# Side-chain swaps in a nanobody against a KTSC domain-containing protein

The target is a bacterial KTSC domain-containing protein.

Target sequence: MHGLDSLSLAAAGYDAREKELTLAFRHGGIYRYFGVPRRAYRALMRAESKGQFFTGQIRGHYRFEKLDSP

Starting nanobody, numbered sequentially along the chain: QVQLVESGGGLVQAGGSLTLSCVASGRTSRIYEIGWFRQAPGKEREFVAAIRWFGGSTNYADSVKGRFTISRDDAKNTVYLQMNSLKPEETAVYYCAAKGWVWFDDPDPNYAYWGQGTQVTVSS

Modelled complex:
């Protein structure tokens, strides 16, 4: 794990048209973050620790919603 | 692997309506979004519409906004494209395509999975 132990980040998807970052967590469902510029998504994907990047640069910096998990 | 099977193409009069279907099977948990693209003869493939697999948010090309609606039936793993007020210039092969999640413990990049295509012909 790349330092994301409390949230256990598993996967990401991004929609540049809507600036919409969707994150899947192993134990905590799926979250959609709004207004996320493409440069922030690219930085997340390049980060050595995606967990540290999420905690420092995404969490608390963008409006979000929790999505229902099937 | 993800398999996509399109149906619902055919001949329709200008101003008419048609519904395309895309049934997804296989590893559908890997799907992030399903989209529709089209390619007319002699033209490049162009984006039409997309829907996120979870949460249901949508995108549309400007040329179809207000006339086309993309939707999903969760129970059937099926994505629909409702096409209203069709124009002759929308004659094309329509493709369903899937974009996958980027899974961090599987370092391979996103996959693009494509259906076989279905012909839509809009007569004047």
């Amino acid at each position: 794990m790349h330092g994301l132990d409390s949230l256990s980040l598993a996967a990401a998807g991004y929609d540049a048209r809507e600036k919409e970052l969707t994150l899947a967590f192993r134990h905590g469902g799926i979250y959609r973050y709004f207004g996320v510029p493409r440069r922030a998504y690219r930085a997340l994907m390049r980060a050595e620790s995606k967990g540290q990047f999420f905690t420092g640069q995404i969490r608390g910096h963008y409006r979000f919603e929790k999505l229902d998990s099937p | 692997q993800v398999q996509l099977v399109e149906s619902g193409g055919g001949l329709v009069q200008a101003g008419g309506s048609l519904t395309l279907s895309c049934v997804a099977s296989g590893r559908t948990s890997r799907i992030y979004e399903i989209g529709w693209f089209r390619q007319a003869p002699g033209k490049e493939r162009e984006f039409v519409a997309a829907i996120r697999w979870f949460g249901g948010s949508t995108n549309y090309a400007d040329s179809v906004k207000g006339r086309f609606t993309i939707s999903r039936d969760d129970a059937k793993n099926t994505v629909y494209l409702q096409m209203n007020s069709l124009k002759p210039e929308e004659t094309a092969v329509y493709y369903c395509a899937a974009k996958g999640w980027v899974w961090f413990d599987d370092p391979d990049p996103n996959y693009a999975y494509w259906g076989q295509g279905t012909q839509v012909t809009v007569s004047s």

All structures and outcomes here are computed predictions, and none has been checked by experiment.

## Trial 1: Gly55Ala, Ser57Arg and Thr58Tyr

In the binder's CDR2 loop, Gly55 grazes target Arg32 and Leu67, Ser57 hydrogen-bonds to target Glu20, and Thr58 brushes target Glu18. With all three swapped, predicted binding is essentially unchanged, and the starting design stays.

Ala55 rests on Leu67, while Tyr58 makes no lasting contact. Arg57 forms a salt bridge with Glu20 but also lies against the like-charged Arg32. Binder Phe54 loses its backbone hydrogen bond to that arginine, so gains and losses may cancel.

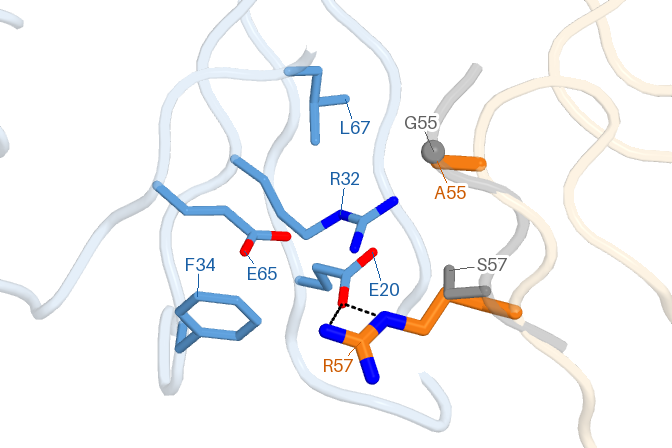
Ser57Arg and Gly55Ala near target Glu20, Arg32 and Leu67, with old side chains gray, new ones orange and target residues blue. Only one of the repeated predictions is pictured each time, with dashes for its possible hydrogen bonds; some don't hold up in repeat predictions, and the text doesn't count them.

## Trial 2: Tyr32Phe and Arg52Lys

Binder Tyr32, in CDR1, lies against target Gly13, Tyr14 and Thr22. Binder Arg52, in CDR2, touches target Arg32 and forms salt bridges with Asp15 and Glu20. The variant ranks better and becomes the best design so far, carrying both swaps forward.

Phe32 retains Gly13 and Thr22, and Lys52 keeps both salt bridges, though binder Ser57 loses its hydrogen bond. The ring and the positive charge survive, but the contacts do not explain the gain.

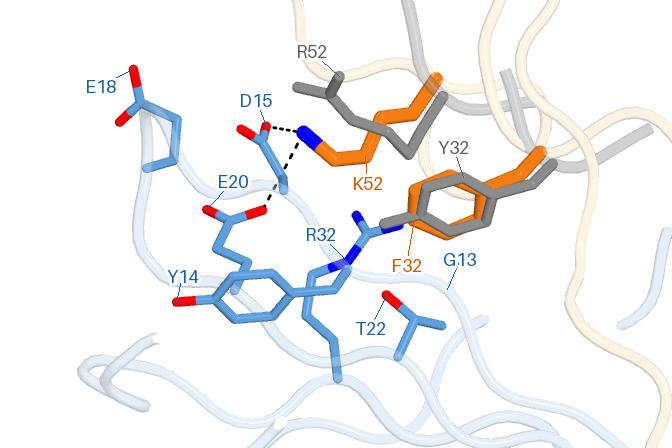
Arg52Lys and Tyr32Phe beside target Gly13, Asp15, Glu20 and Thr22.

## Trial 3: Phe32His, Gly55Gln and Val102Ile

Binder Phe32 covers target Gly13 and Thr22, and Gly55 skims target Arg32. In CDR3, Val102 shares a backbone hydrogen bond with target Ala12. These swaps rank far worse.

No reliable pose emerges. Histidine's more polar ring may suit that patch poorly, although added bulk at 55 or 102 could also be responsible.

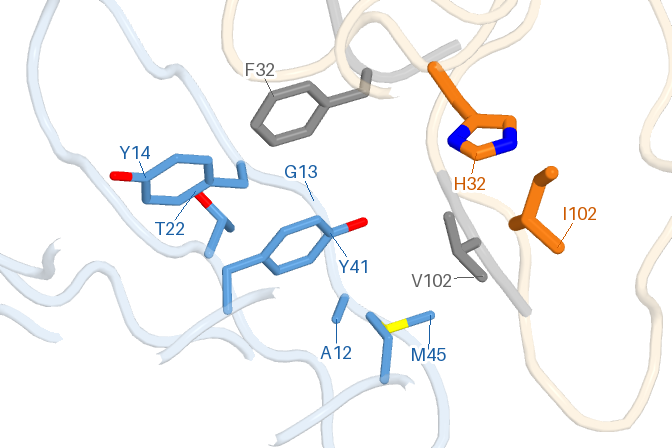
Val102Ile and Phe32His with target Ala12, Gly13, Thr22 and Met45.

## Trial 4: Phe32His and Trp101Lys

Alongside Phe32 on target Gly13 and Thr22, the binder's CDR3 residue Trp101 spreads over target Ala11, Ala12, Thr22, Ala24 and Ile30. Replacing both is predicted to be very harmful.

The binder's placement becomes uncertain. Lysine plausibly fits this largely nonpolar surface badly, but His32 is present again and may share the blame.

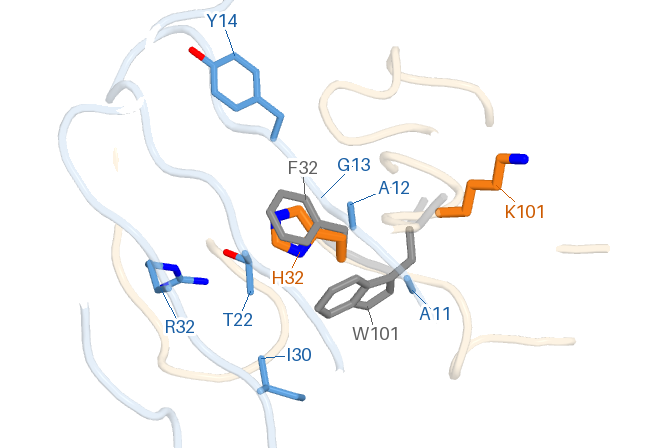
Trp101Lys and Phe32His, laid onto the earlier design's pose, near target Ala11, Gly13, Thr22 and Ile30.

## Trial 5: Ser57Pro, Lys99Ala and Phe104Pro

Binder Ser57 now only brushes target Glu20 and Arg32. In CDR3, Lys99 hydrogen-bonds to the backbone of target Tyr14, while Phe104 nestles among target Leu9, Ala10, Ala11, Ala12, Met45 and Lys50, with a backbone hydrogen bond to Ala10. Predicted binding is sharply reduced.

The modelled complex is unreliable. Proline at 104 removes both the aromatic ring and the backbone NH, a likely cost, though not an isolated one.

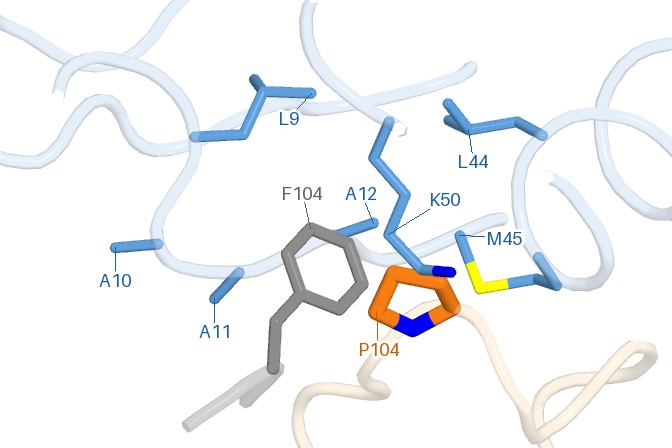
Phe104Pro, laid onto the earlier design's pose, among target Leu9, Ala10, Met45 and Lys50.

## Trial 6: Lys52Gly and Phe104Trp

Binder Lys52 pairs with target Asp15 and Glu20, and Phe104 occupies the site between target Leu9, Met45 and Lys50. The result ranks far below the best design so far.

No dependable pose is found. Glycine cannot make the salt bridges, and tryptophan may be too large for the site; either could suffice.

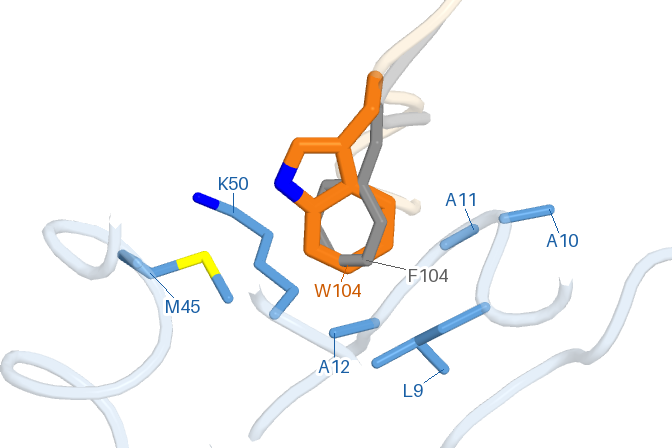
Phe104Trp beside target Leu9, Ala12, Met45 and Lys50.

## Trial 7: Asn59His and Trp101Val

Binder Asn59, in CDR2, touches target Glu18, while Trp101 reaches from target Ala11 to Ile30. Together the swaps are predicted to do substantial harm.

The binding geometry is left unresolved. A short, branched valine probably cannot cover the surface that a flat ring does, and the effect of His59 is unknown.

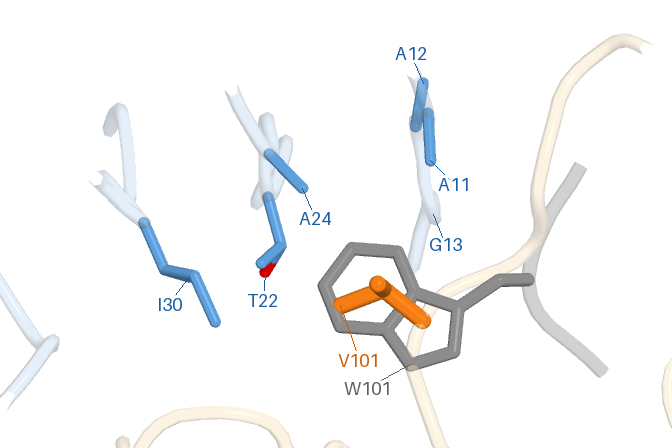
Trp101Val over target Ala11, Ala12, Thr22 and Ile30.

## Trial 8: Lys52Asn and Asn59Arg

Here the binder gives up Lys52, partner of target Asp15 and Glu20, and Asn59, which rests on target Glu18. It ranks much worse.

Asn52 only hydrogen-bonds to target Arg32. Arg59 takes over a salt bridge with Asp15 but sits near the positive target Arg17, which loses its salt bridge to binder Glu33. Positive charge appears to be less useful at 59 than at 52.

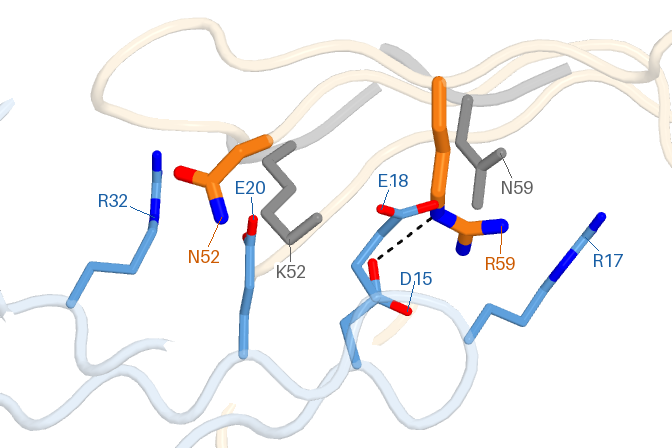
Asn59Arg and Lys52Asn among target Asp15, Arg17, Glu20 and Arg32.

## Trial 9: Glu33Lys and Trp101Asn

Binder Glu33, in CDR1, lies near the like-charged target Asp15 and forms a salt bridge with Arg17. Binder Trp101 covers the patch around target Ala11 and Thr22. Predicted binding falls steeply with these swaps.

No trustworthy pose remains. Reversing the charge at 33 may simply trade one repulsion for another, while small, polar asparagine probably leaves the patch poorly covered.

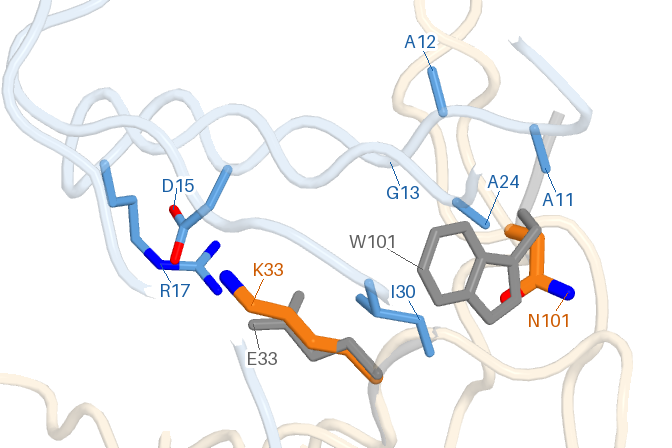
Trp101Asn and Glu33Lys, laid onto the earlier design's pose, near target Ala11, Asp15, Arg17 and Ile30.

## Trial 10: Ala50Asn and Phe104Tyr

Binder Ala50, in CDR2, just reaches target Arg17, and Phe104 sits among target Leu9, Ala12 and Met45. This pair ranks far worse.

The model cannot place the binder with confidence. Tyrosine adds only a hydroxyl, but a snug nonpolar site may offer it neither room nor a partner. Asn50 may also contribute.

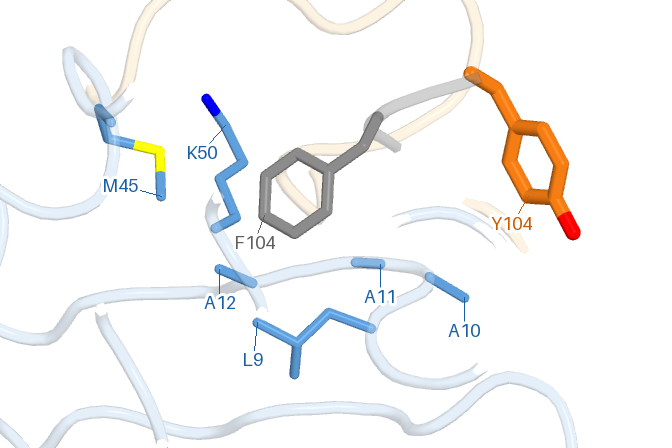
Phe104Tyr, laid onto the earlier design's pose, beside target Leu9, Ala12, Met45 and Lys50.

## Trial 11: Trp103Tyr and Phe104Tyr

Binder Trp103, in CDR3, lies along target Ala10 and Ala11, next to Phe104 and its backbone hydrogen bond to Ala10. The two tyrosines are predicted to be strongly harmful.

Tyr103 keeps only Ala11. Tyr104 keeps only target Lys50 and loses the hydrogen bond, while binder Val102 picks up target Met45. This shift supports the inference that tyrosine does not seat as phenylalanine does.

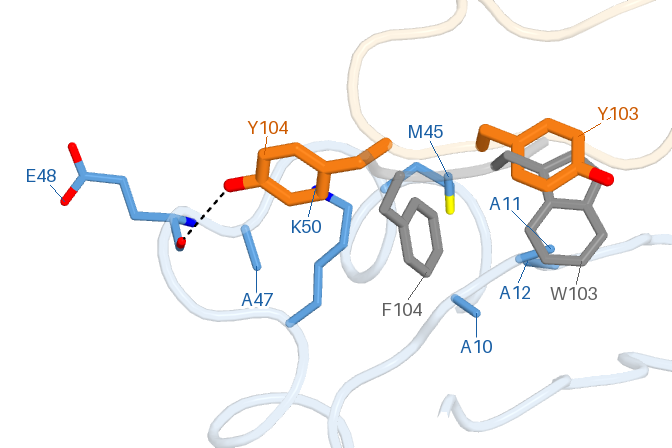
Phe104Tyr and Trp103Tyr near target Ala10, Ala11, Met45 and Lys50.

## Trial 12: Lys52Asn, Trp101Leu and Trp103Phe

Binder Lys52 bridges target Asp15 and Glu20, while Trp101 and Trp103 together cover target Ala10 to Ala12. Predicted binding is greatly reduced.

Asn52 merely grazes target Arg32, Leu101 skims Ala11 to Gly13, and Phe103 holds only Ala11. Lost charge pairing and thinner packing probably both matter.

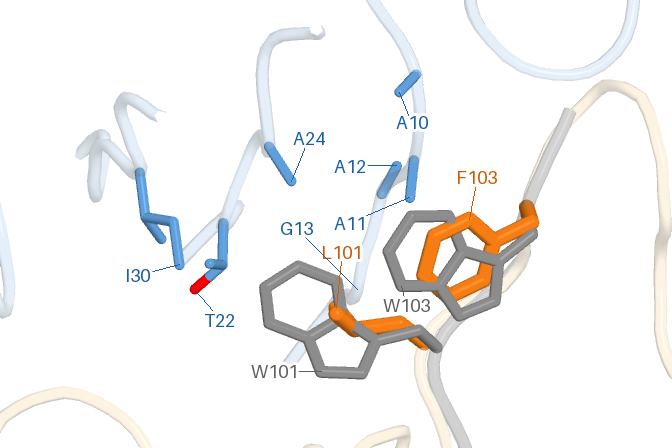
Trp101Leu and Trp103Phe with target Ala10, Ala11, Ala12 and Thr22.

## Trial 13: Lys52Trp, Phe54Trp and Val102Phe

Binder Lys52 holds target Asp15 and Glu20, and Val102 bonds to the backbone of target Ala12. In CDR2, Phe54 touches target Ile30 and Pro70 and makes a backbone hydrogen bond to Arg32. The bulkier variant ranks worse.

Trp52 leans on target Arg32 and Leu67 without salt bridges, and Trp54 retains only Pro70. Phe102 keeps its backbone bond and reaches target Met45, apparently too little to offset the CDR2 losses.

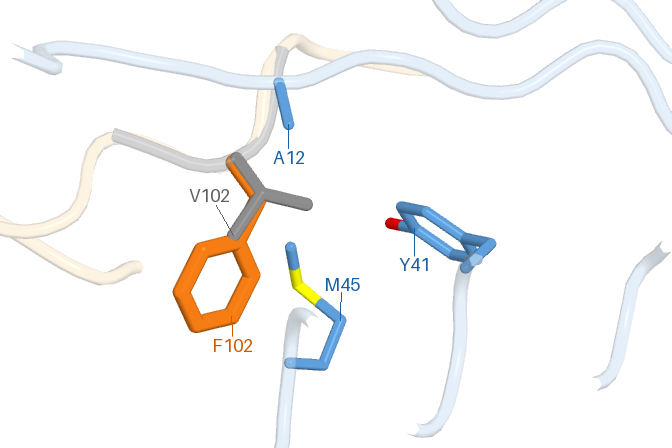
Val102Phe beside target Ala12, Tyr41 and Met45.

## Trial 14: Lys52Met, Lys99Trp and Trp103Met

These swaps replace binder Lys52 at target Asp15 and Glu20, Lys99 at the Tyr14 backbone, and Trp103 at Ala10 and Ala11. The design drops far down the ranking.

Met52 touches only target Arg32, Trp99 finds no steady partner, and Met103 keeps just Ala11. Methionine resembles lysine in shape but is neutral, which again suggests that position 52 needs its charge.

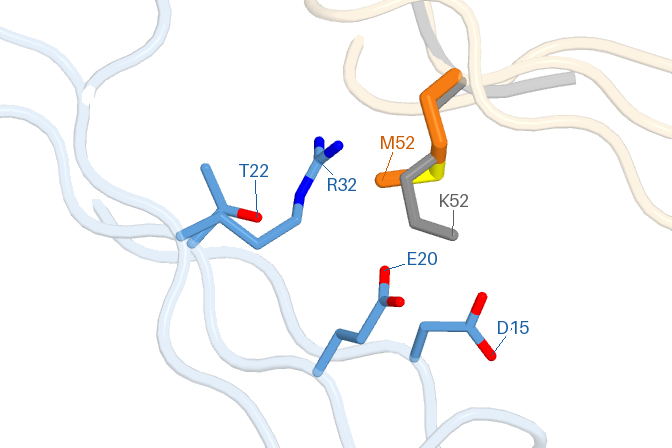
Lys52Met among target Asp15, Glu20, Thr22 and Arg32.

## Trial 15: Phe54Met, Gly55Thr and Phe104Gly

Binder Phe54 meets target Ile30 and Pro70, Gly55 brushes target Arg32, and Phe104 fills the site by target Leu9 and Met45. The predicted harm from this combination is large.

No credible pose is obtained. Glycine would leave the site at 104 empty, a likely cause, though the CDR2 swaps cannot be judged separately.

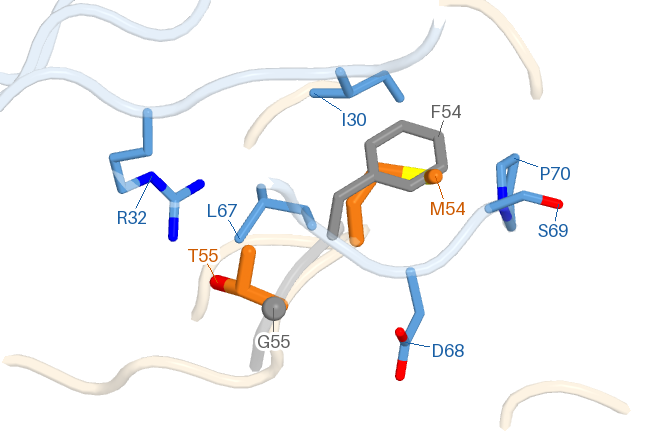
Phe54Met and Gly55Thr, laid onto the earlier design's pose, near target Ile30, Arg32, Leu67 and Pro70.

## Trial 16: Val102Ser and Phe104Met

Binder Val102 and Phe104 make backbone hydrogen bonds to target Ala12 and Ala10, respectively. The swapped design ranks far worse.

Ser102 keeps its bond and adds another to target Tyr41. Met104 retains most of the ring's neighbors but loses Ala12 and the bond to Ala10, and binder Lys52 parts from target Glu20. Hydrophobicity alone seems insufficient at 104, where a rigid ring may help hold the backbone in place.

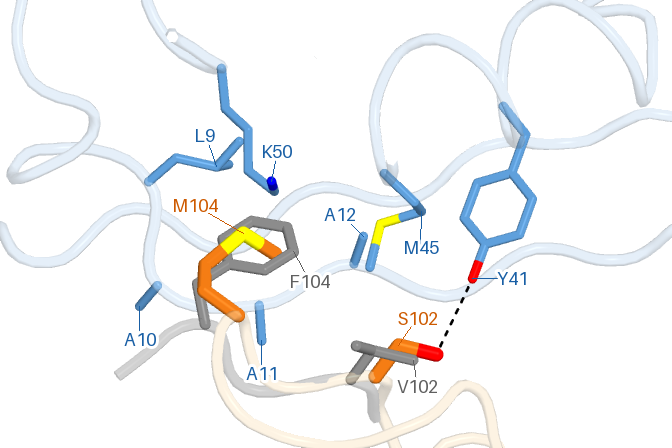
Phe104Met and Val102Ser near target Ala10, Ala12, Tyr41 and Met45.

## Trial 17: Phe54Tyr, Lys99Glu and Trp101Phe

Binder Phe54 contacts target Ile30 and Pro70, Lys99 bonds to the target's Tyr14 backbone, and Trp101 spans target Ala11 to Ile30. Predicted binding is improved, and all three swaps join the best design so far.

Tyr54 keeps its contacts and extends to target Leu67 and Ser69. Phe101 lies flat over Ala11, Ala12, Gly13 and Thr22. Glu99 has no steady partner, and binder Lys52 loses Glu20. Wider contact at 54 with a ring preserved at 101 could explain the gain, but no swap is isolated.

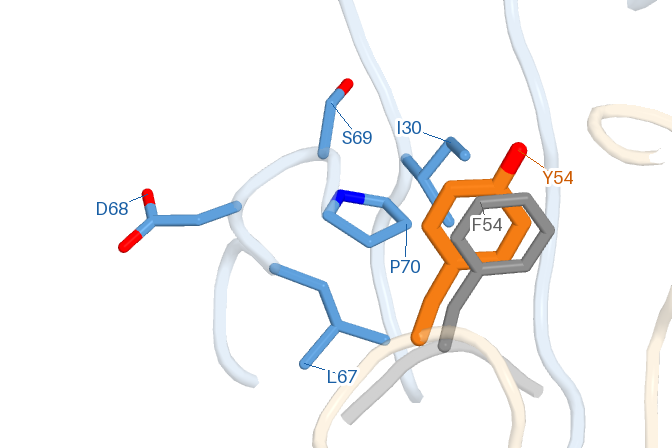
Phe54Tyr beside target Ile30, Leu67, Ser69 and Pro70.

## The resulting design

The best design overall carries Tyr32Phe, Arg52Lys, Phe54Tyr, Lys99Glu and Trp101Phe. It ranks far better than the start, and its interface is predicted with confidence.

Final sequence: QVQLVESGGGLVQAGGSLTLSCVASGRTSRIFEIGWFRQAPGKEREFVAAIKWYGGSTNYADSVKGRFTISRDDAKNTVYLQMNSLKPEETAVYYCAAEGFVWFDDPDPNYAYWGQGTQVTVSS

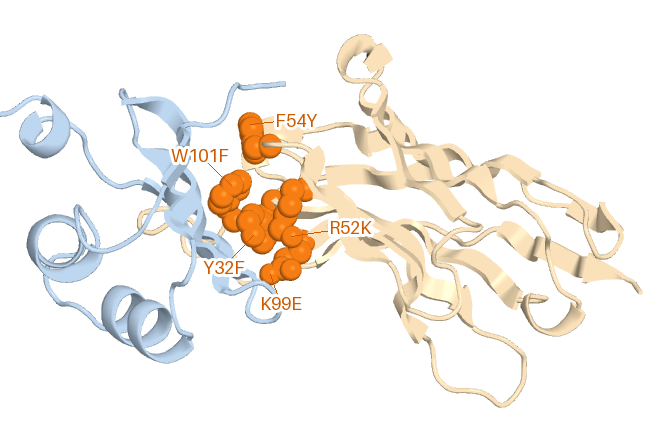
The whole final complex, with the target pale blue, the binder pale orange and side chains that differ from the start as orange spheres.

## What this target wants from a binder

The predictions favor an aromatic CDR3 laid along the target's Ala10 to Gly13 strand, secured by backbone hydrogen bonds from binder positions 102 and 104. Phenylalanine is preferred at 104, against target Leu9, Met45 and Lys50; every variant that replaces it ranks far worse. Position 101 appears to need a flat ring, phenylalanine or tryptophan, and 103 does best as tryptophan.

Elsewhere on the binder, the predictions favor lysine or arginine at 52 facing target Asp15, tyrosine or phenylalanine at 32 over Gly13 and Thr22, and the same ring types at 54 by Ile30 and Pro70. Binder Asp105, never varied, keeps a salt bridge with target Arg26, whereas the hydrogen bond from Lys99 seems dispensable.

The choices to avoid are a neutral residue at 52, a nonaromatic one at 101, histidine at 32 and any departure from Phe104. Because swaps always come in groups, these preferences are inferred from recurring patterns.